# Nanobody variants against a TetR family transcriptional regulator

Target, a TetR family transcriptional regulator: MGIKERRDVEKEEMKKKIMDAAIEVIEQEGYEKLSIRKIAAKIEYSPTTIYLYYKDKAEIITDMSDQLYNKVMGDVVAVLNKEAASPVDKQVHDSLCVFIKGLCSEPEMVKAVMHSGINVIFANDSIGKPTNPGIDMLDHLVSNGITQKVFKPGIENNSWMIVSASLGFVLSSFGSQLYLLDNFHKHVDDFVDILMGGIRQ

Starting nanobody (VHH): QWQLVESGGGLVQAGGSLRLSCTASGFLLSAPIMGWYRQTAGNEREWVAFIFGGGYTLYADSVKGRFTISRDNAKNTVYLQMNSLKPEDTAVYYCATFGWLRGSGSSWGQGTPVTVSS

In silico complex, binder last:
Amino acid sequence: MGIKERRDVEKEEMKKKIMDAAIEVIEQEGYEKLSIRKIAAKIEYSPTTIYLYYKDKAEIITDMSDQLYNKVMGDVVAVLNKEAASPVDKQVHDSLCVFIKGLCSEPEMVKAVMHSGINVIFANDSIGKPTNPGIDMLDHLVSNGITQKVFKPGIENNSWMIVSASLGFVLSSFGSQLYLLDNFHKHVDDFVDILMGGIRQ
Amino acid sequence: QWQLVESGGGLVQAGGSLRLSCTASGFLLSAPIMGWYRQTAGNEREWVAFIFGGGYTLYADSVKGRFTISRDNAKNTVYLQMNSLKPEDTAVYYCATFGWLRGSGSSWGQGTPVTVSS
Repeated sequence: MGIKERRDVEKEEMKKKIMDAAIEVIEQEGYEKLSIRKIAAKIEYSPTTIYLYYKDKAEIITDMSDQLYNKVMGDVVAVLNKEAASPVDKQVHDSLCVFIKGLCSEPEMVKAVMHSGINVIFANDSIGKPTNPGIDMLDHLVSNGITQKVFKPGIENNSWMIVSASLGFVLSSFGSQLYLLDNFHKHVDDFVDILMGGIRQ
Repeated sequence: QWQLVESGGGLVQAGGSLRLSCTASGFLLSAPIMGWYRQTAGNEREWVAFIFGGGYTLYADSVKGRFTISRDNAKNTVYLQMNSLKPEDTAVYYCATFGWLRGSGSSWGQGTPVTVSS
């Protein structure tokens, strides 16, 4: 292992330590209480040391958002694998439910991500041409359903709207902590049923 | 900052094969989603294949059945195996990584040109 490779590994280990501490602060105290000083204190480093790795807390939240997205999309992929032989409208329905429930299980992290100014729908493209792989995956499922005559024709590129509505539901649930209610999972199912009613043929 | 370095492009005759590699260095120890895009002359980049956390893969219709994306986490490398190449596959191929914020500021590699002759 060369000097550059050792430095890269050490840098990544430190970034992981900082990010794990930030997650713990958010889980215990919420996004509003997150600060570089609290992170530094939790891992017994100075705030100056944290700044060697991250410009600001927004950059930490950027890396955290990648971890959150990967976790939630991992759950979505697991459902798609389990349901590979199921009707495509069930695959879409259950994928959206898992996506929403996964985000709602991490309310402080989702709020932190949304406060950062993240464009969760579109990457570097204009609003008509999303480059989000999760949206591309949903578009693929919807296109299959259109071919199978399960979904309406003419909606092949509208999955970003479905995701936008789902995020709106997630954010609305945070204000009253609806995700803590015993019947919350039924509310998610009902909401997704409304969305499916708009795309089913 | 992480870096993405593509390699494996070149000239190949129609029906041939190439394997593209994309090696990530720095921060990308567990990149959530990796993908390949390509760009033909005079056109916008188009997606080719994605690999998600957990190994789920997705392919553009134009390459389905001919191209295979895979990743080797031990080498921090993503591969695109391209079989049964056609002249219309001629493009510069770009590797990318994705997250929500990374989507708006996605790291792209420099690109590796692929030319498929008749």

The site is largely helical, with adjoining loops. The nanobody's CDR2 covers a nonpolar patch formed by target M73, V77, P133 and M137. CDR3 reaches target Y69, L103 and V120 and the acidic D63 and D66, while CDR1 extends to target E12 and K15. Residues are numbered sequentially along each chain, not by an antibody scheme. All structures and binding effects here are computed predictions, not experimental results.

## 1. W100F

W100F is predicted to be neutral, so the starting sequence remains the working design. The CDR3 tryptophan lies against target L68, Y69, L103, V113 and V120. Phenylalanine meets target Y69 and F99 in a shifted pose, and binder R102 loses its salt bridge to target D66. A smaller aromatic ring apparently suffices.

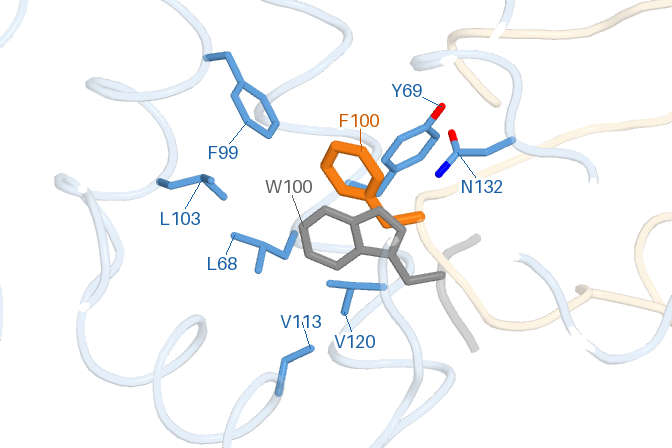
W100F, with the old side chain gray, the new one orange, and target residues including Y69, F99 and V120 blue. Throughout, dashed lines are the polar contacts of just the one model drawn; the description keeps to bonds found in a majority of the models.

## 2. P32Y

P32Y ranks better and enters the working design. The CDR1 proline only grazes target N70, whereas tyrosine hydrogen-bonds to target D63 and Q67 and rests against D66 and Q67. Its length and hydroxyl probably suit this polar stretch of helix. The backbones of binder G53 and L101 also gain hydrogen bonds to target N70 and D66, respectively.

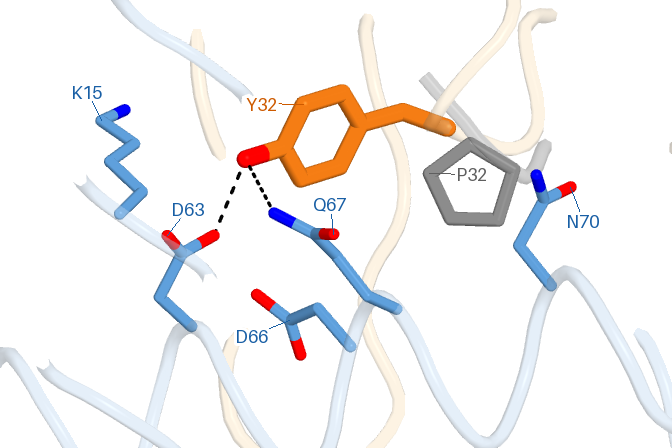
P32Y with target D63, D66, Q67 and N70.

## 3. F52D

With F52D, computed binding goes down, and the change is dropped. The CDR2 phenylalanine covers target M73, V77 and P133, but aspartate reaches only G74. Binder I33 also loses contact with target Y69 and P133. A short, charged side chain is probably a poor match for this hydrophobic surface.

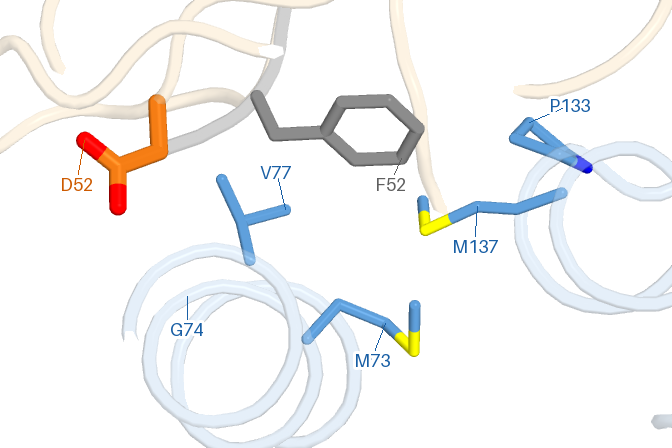
F52D with target M73, G74, V77 and P133.

## 4. G99E

G99E gives a poorer predicted binder than the working design. The CDR3 glycine hardly meets target D66, while glutamate presses against it, and binder Y32 loses its own contact with that aspartate. Repulsion between the carboxylates may contribute, as may the added bulk.

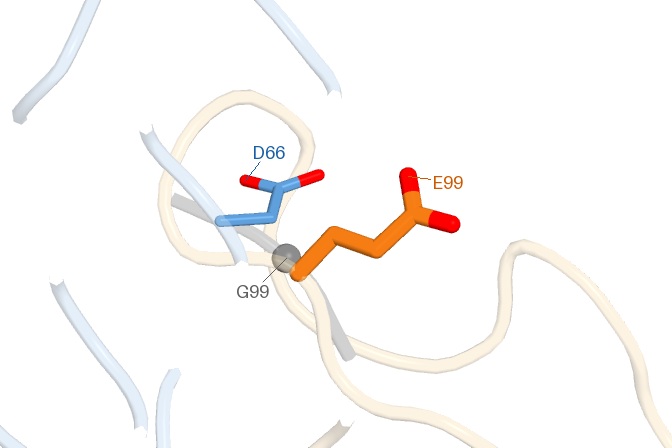
G99E beside target D66.

## 5. L28V

L28V leaves computed binding about the same and is not carried forward. The CDR1 leucine touches target D8 and E12, while the shorter valine has no consistent partner. The hydrogen bond from binder Y32 to target D63 also disappears, suggesting that these contacts contribute little.

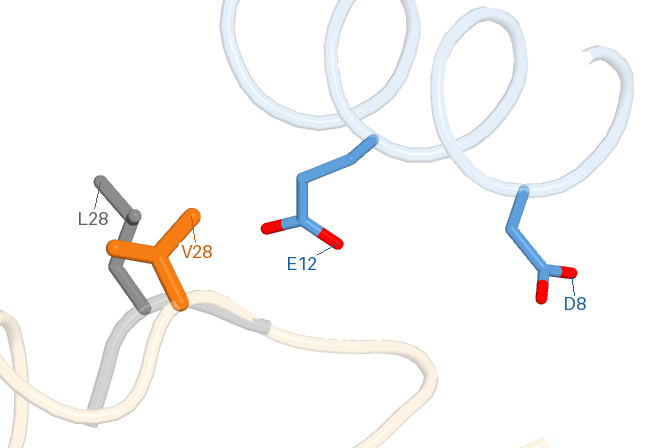
L28V with target D8 and E12.

## 6. F98M

F98M ranks level with the working design, which stays unchanged. Both phenylalanine and methionine rest on target P133 from this CDR3 position, so a flexible nonpolar chain seems able to stand in for the ring.

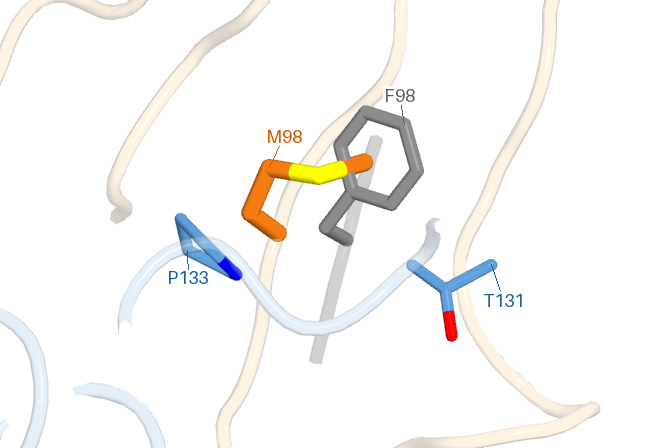
F98M with target T131 and P133.

## 7. L58D

L58D is predicted to be deleterious and is set aside. The CDR2 leucine sits against target M137 and H140, which aspartate scarcely reaches. Hydrogen bonds from binder Y32 to target D63 and from binder G53 to target N70 are also lost. Reduced nonpolar contact is a likely cause.

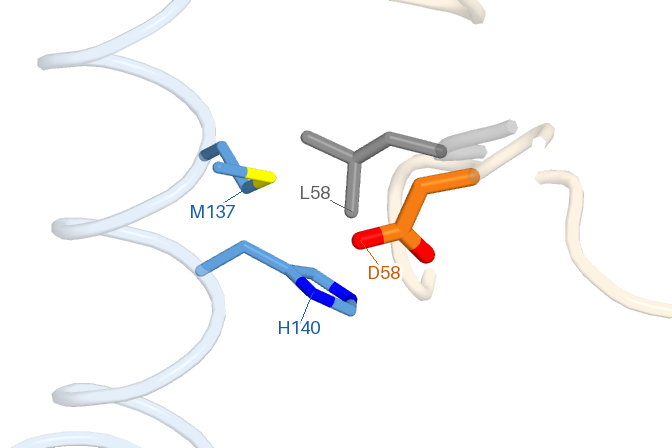
L58D with target M137 and H140.

## 8. G99Y

G99Y ranks worse, so glycine stays. Tyrosine lies against target D66, while binder Y32 loses its contacts with target D63 and D66, and binder G53 its hydrogen bond to target N70. Since an uncharged residue is also unfavorable, crowding or a need for glycine's flexibility fits better than charge alone.

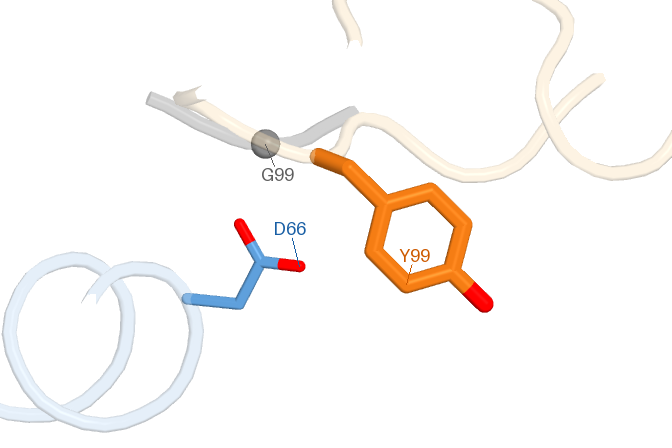
G99Y beside target D66.

## 9. F98E

The F98E variant is predicted to bind more tightly, making P32Y/F98E the working design. Phenylalanine rests on target P133, whereas glutamate only brushes D66 and P133. The pose shifts, bringing hydrogen bonds from binder N76 to target D8 and from binder W100 to target S65, although W100 loses those to target D66 and V120. Glutamate's own contacts do not explain the gain, which may come from the rearrangement.

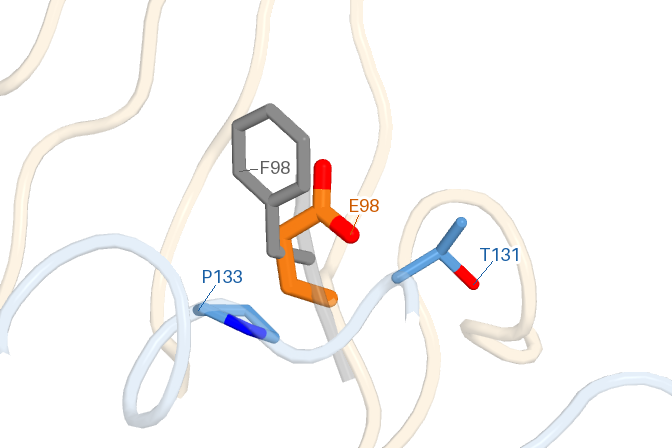
F98E with target T131 and P133.

## 10. G99R

G99R ranks far worse and is discarded. Glycine lies at the edge of contact with target D66, Y69 and P133, and the arginine variant cannot be placed reliably. Acidic, aromatic and basic replacements all fare poorly, suggesting that this point in the loop cannot accommodate a large side chain.

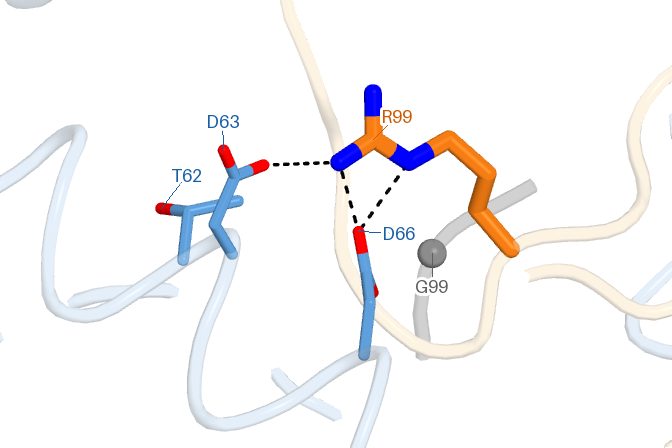
G99R with target T62, D63 and D66.

## 11. G53P

Computed binding goes up sharply with G53P, and the working design becomes P32Y/G53P/F98E. The CDR2 glycine only skims target N70, G74 and V77, while proline settles against G74. Binder G54 gains a backbone hydrogen bond to target N81, and binder Y56 a hydrogen bond to target H140, as binder G26 and L28 give up contacts at target D8 and V9. Proline plausibly fills the space over the target glycine and stiffens the loop in a favorable shape.

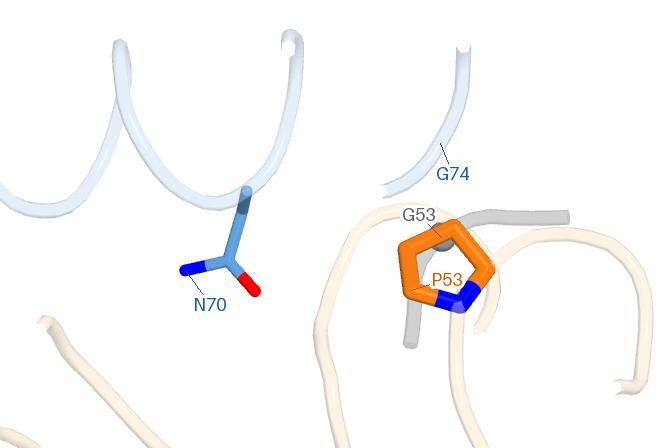
G53P with target N70 and G74.

## 12. R102Q

R102Q has little effect on predicted binding and is not adopted. The CDR3 arginine now forms a salt bridge with target D136 and a backbone hydrogen bond with T131. Glutamine instead touches target P130, so the salt bridge appears dispensable.

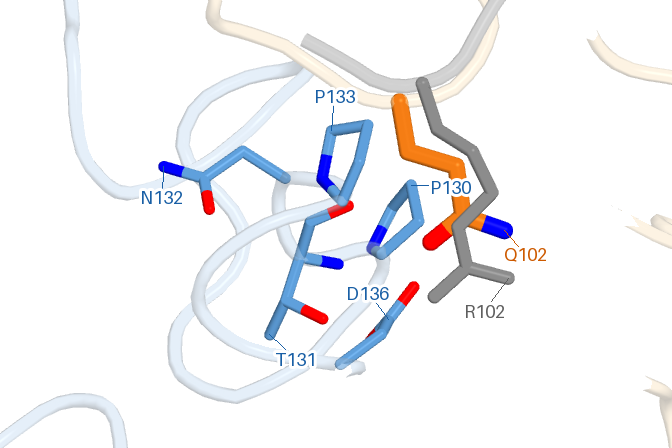
R102Q with target P130, T131 and D136.

## 13. L58K

L58K is predicted to be strongly deleterious, and leucine is retained. Leucine spans target D136, M137 and H140, whereas lysine contacts only D136, forming a salt bridge. The pose moves, and binder I33 loses target Y69, N70 and M73. The new charge pair seemingly cannot make up for the lost packing.

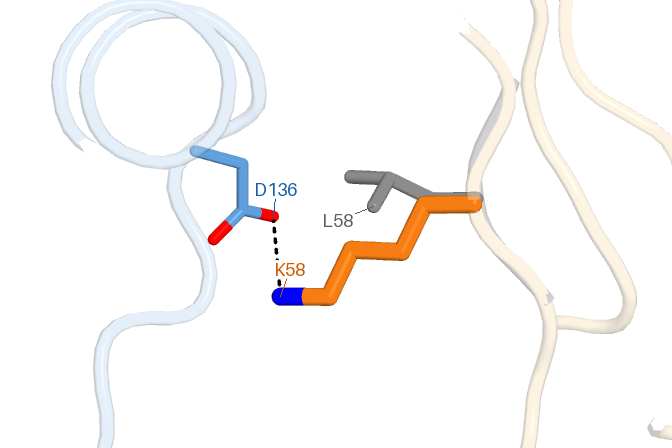
L58K beside target D136, with the old binder laid onto the new pose.

## 14. Y56R

Y56R yields a much poorer predicted binder and is dropped. The CDR2 tyrosine lies across target V77, L80 and M137 and hydrogen-bonds to H140. No dependable pose emerges with arginine, leaving its contacts unknown, but its charge probably suits this mostly nonpolar patch poorly.

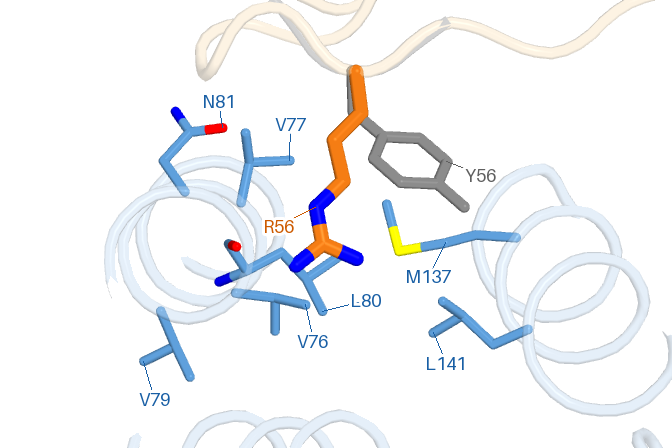
Y56R laid onto the earlier design's pose, with target V77, L80 and M137.

## 15. L58Y

With L58Y, computed binding goes down steeply, so the working design stands. In a shifted pose, tyrosine meets target V77, L80 and M137 in place of leucine's D136, M137 and H140. Binder Y32 and I33 lose their existing interactions with target N70. Together with the aspartate and lysine variants, this suggests that both leucine's size and its nonpolar character matter.

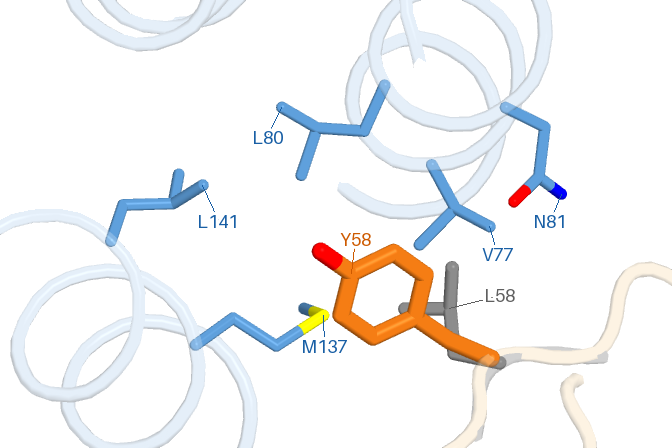
L58Y with target V77, L80 and M137, the old binder superimposed on the new pose.

## 16. Y56I

The Y56I variant is predicted to bind far more weakly and is not kept. Isoleucine touches target V77 and A78 in an altered pose, lacking tyrosine's contacts with target L80, M137 and H140. Hydrophobicity alone seems insufficient, although the roles of the ring and the hydroxyl are not separated.

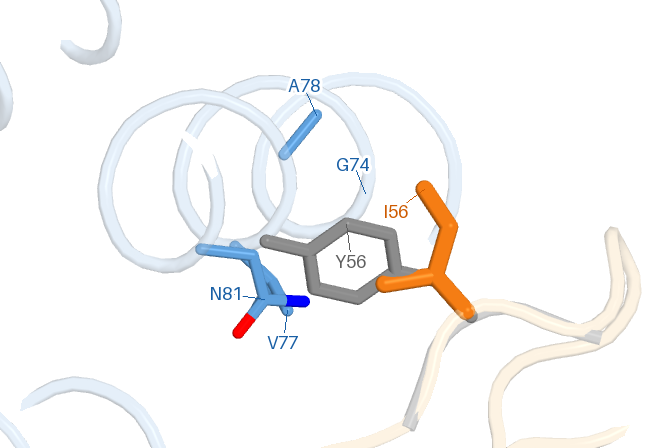
Y56I with target V77 and A78, the old binder laid onto the new pose.

## 17. E98N

E98N ranks far worse, and glutamate stays. In the working design, binder E98 hydrogen-bonds to target N70 through its backbone, while the asparagine variant has no reliable placement. Asparagine could in principle make the same bond, so the contacts leave the loss unexplained.

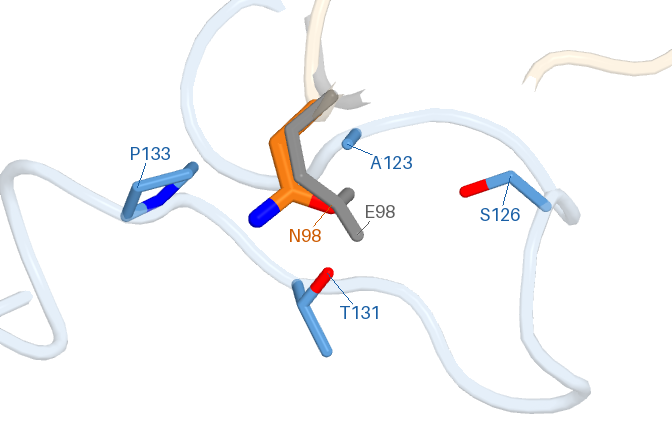
E98N with target A123, S126, T131 and P133.

## 18. R102T

R102T is predicted to be neutral, leaving the working design unchanged. Threonine gives up arginine's interactions with target T131 and D136 and only grazes A123, while binder L101 trades target N119 for I118. As with glutamine, this position appears to tolerate a shorter, uncharged residue.

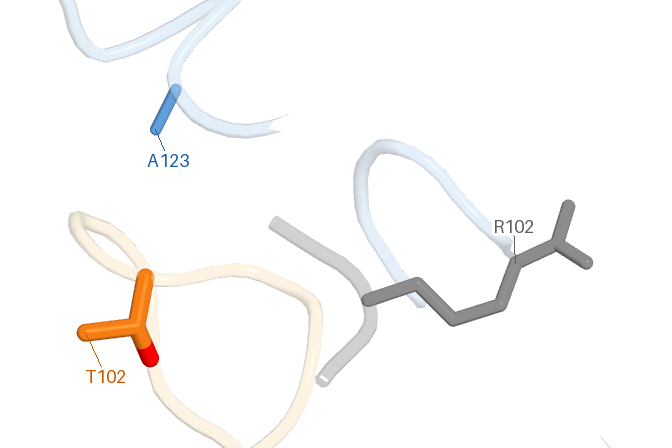
R102T near target A123, with the old binder superimposed on the new pose.

## Final design and predicted preferences

The best design overall is P32Y/G53P/F98E, which ranks far better than the start and has a confidently predicted interface.

Final nanobody: QWQLVESGGGLVQAGGSLRLSCTASGFLLSAYIMGWYRQTAGNEREWVAFIFPGGYTLYADSVKGRFTISRDNAKNTVYLQMNSLKPEDTAVYYCATEGWLRGSGSSWGQGTPVTVSS

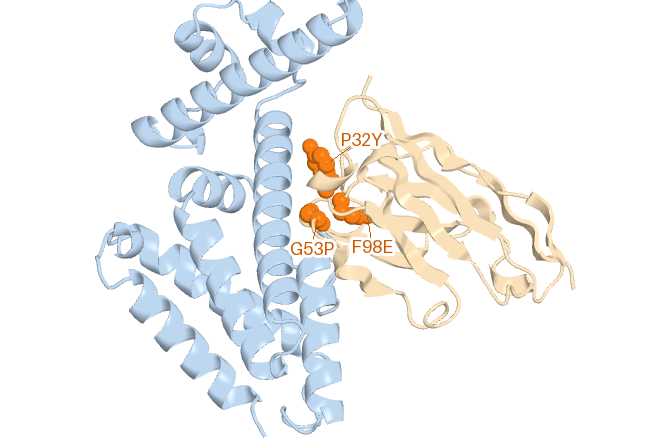
The final complex, with the target pale blue, the binder pale orange and side chains that differ from the start as orange spheres.

The predictions favor a closely fitted, largely nonpolar CDR2 over target M73, G74, V77, L80, P133 and M137. On the binder, this means phenylalanine at 52, proline at 53, leucine at 58, and a tyrosine at 56 that also hydrogen-bonds to target H140.

In CDR1, they favor tyrosine over proline at 32, where it ends up against target N70, beside binder I33 on target Y69, M73 and P133. In CDR3, they favor glutamate at 98, for unclear reasons, and glycine at 99. Binder W100 supplies an aromatic ring against target Y69, L103 and V120, though phenylalanine ranks similarly in the starting design. Binder positions 28 and 102 tolerate the replacements tried.

The changes to avoid, according to the predictions, are aspartate at binder position 52, arginine or isoleucine at 56, charged residues or tyrosine at 58, asparagine at 98 and large side chains at 99. At position 58, preserving nonpolar fit is predicted to matter more than adding a salt bridge.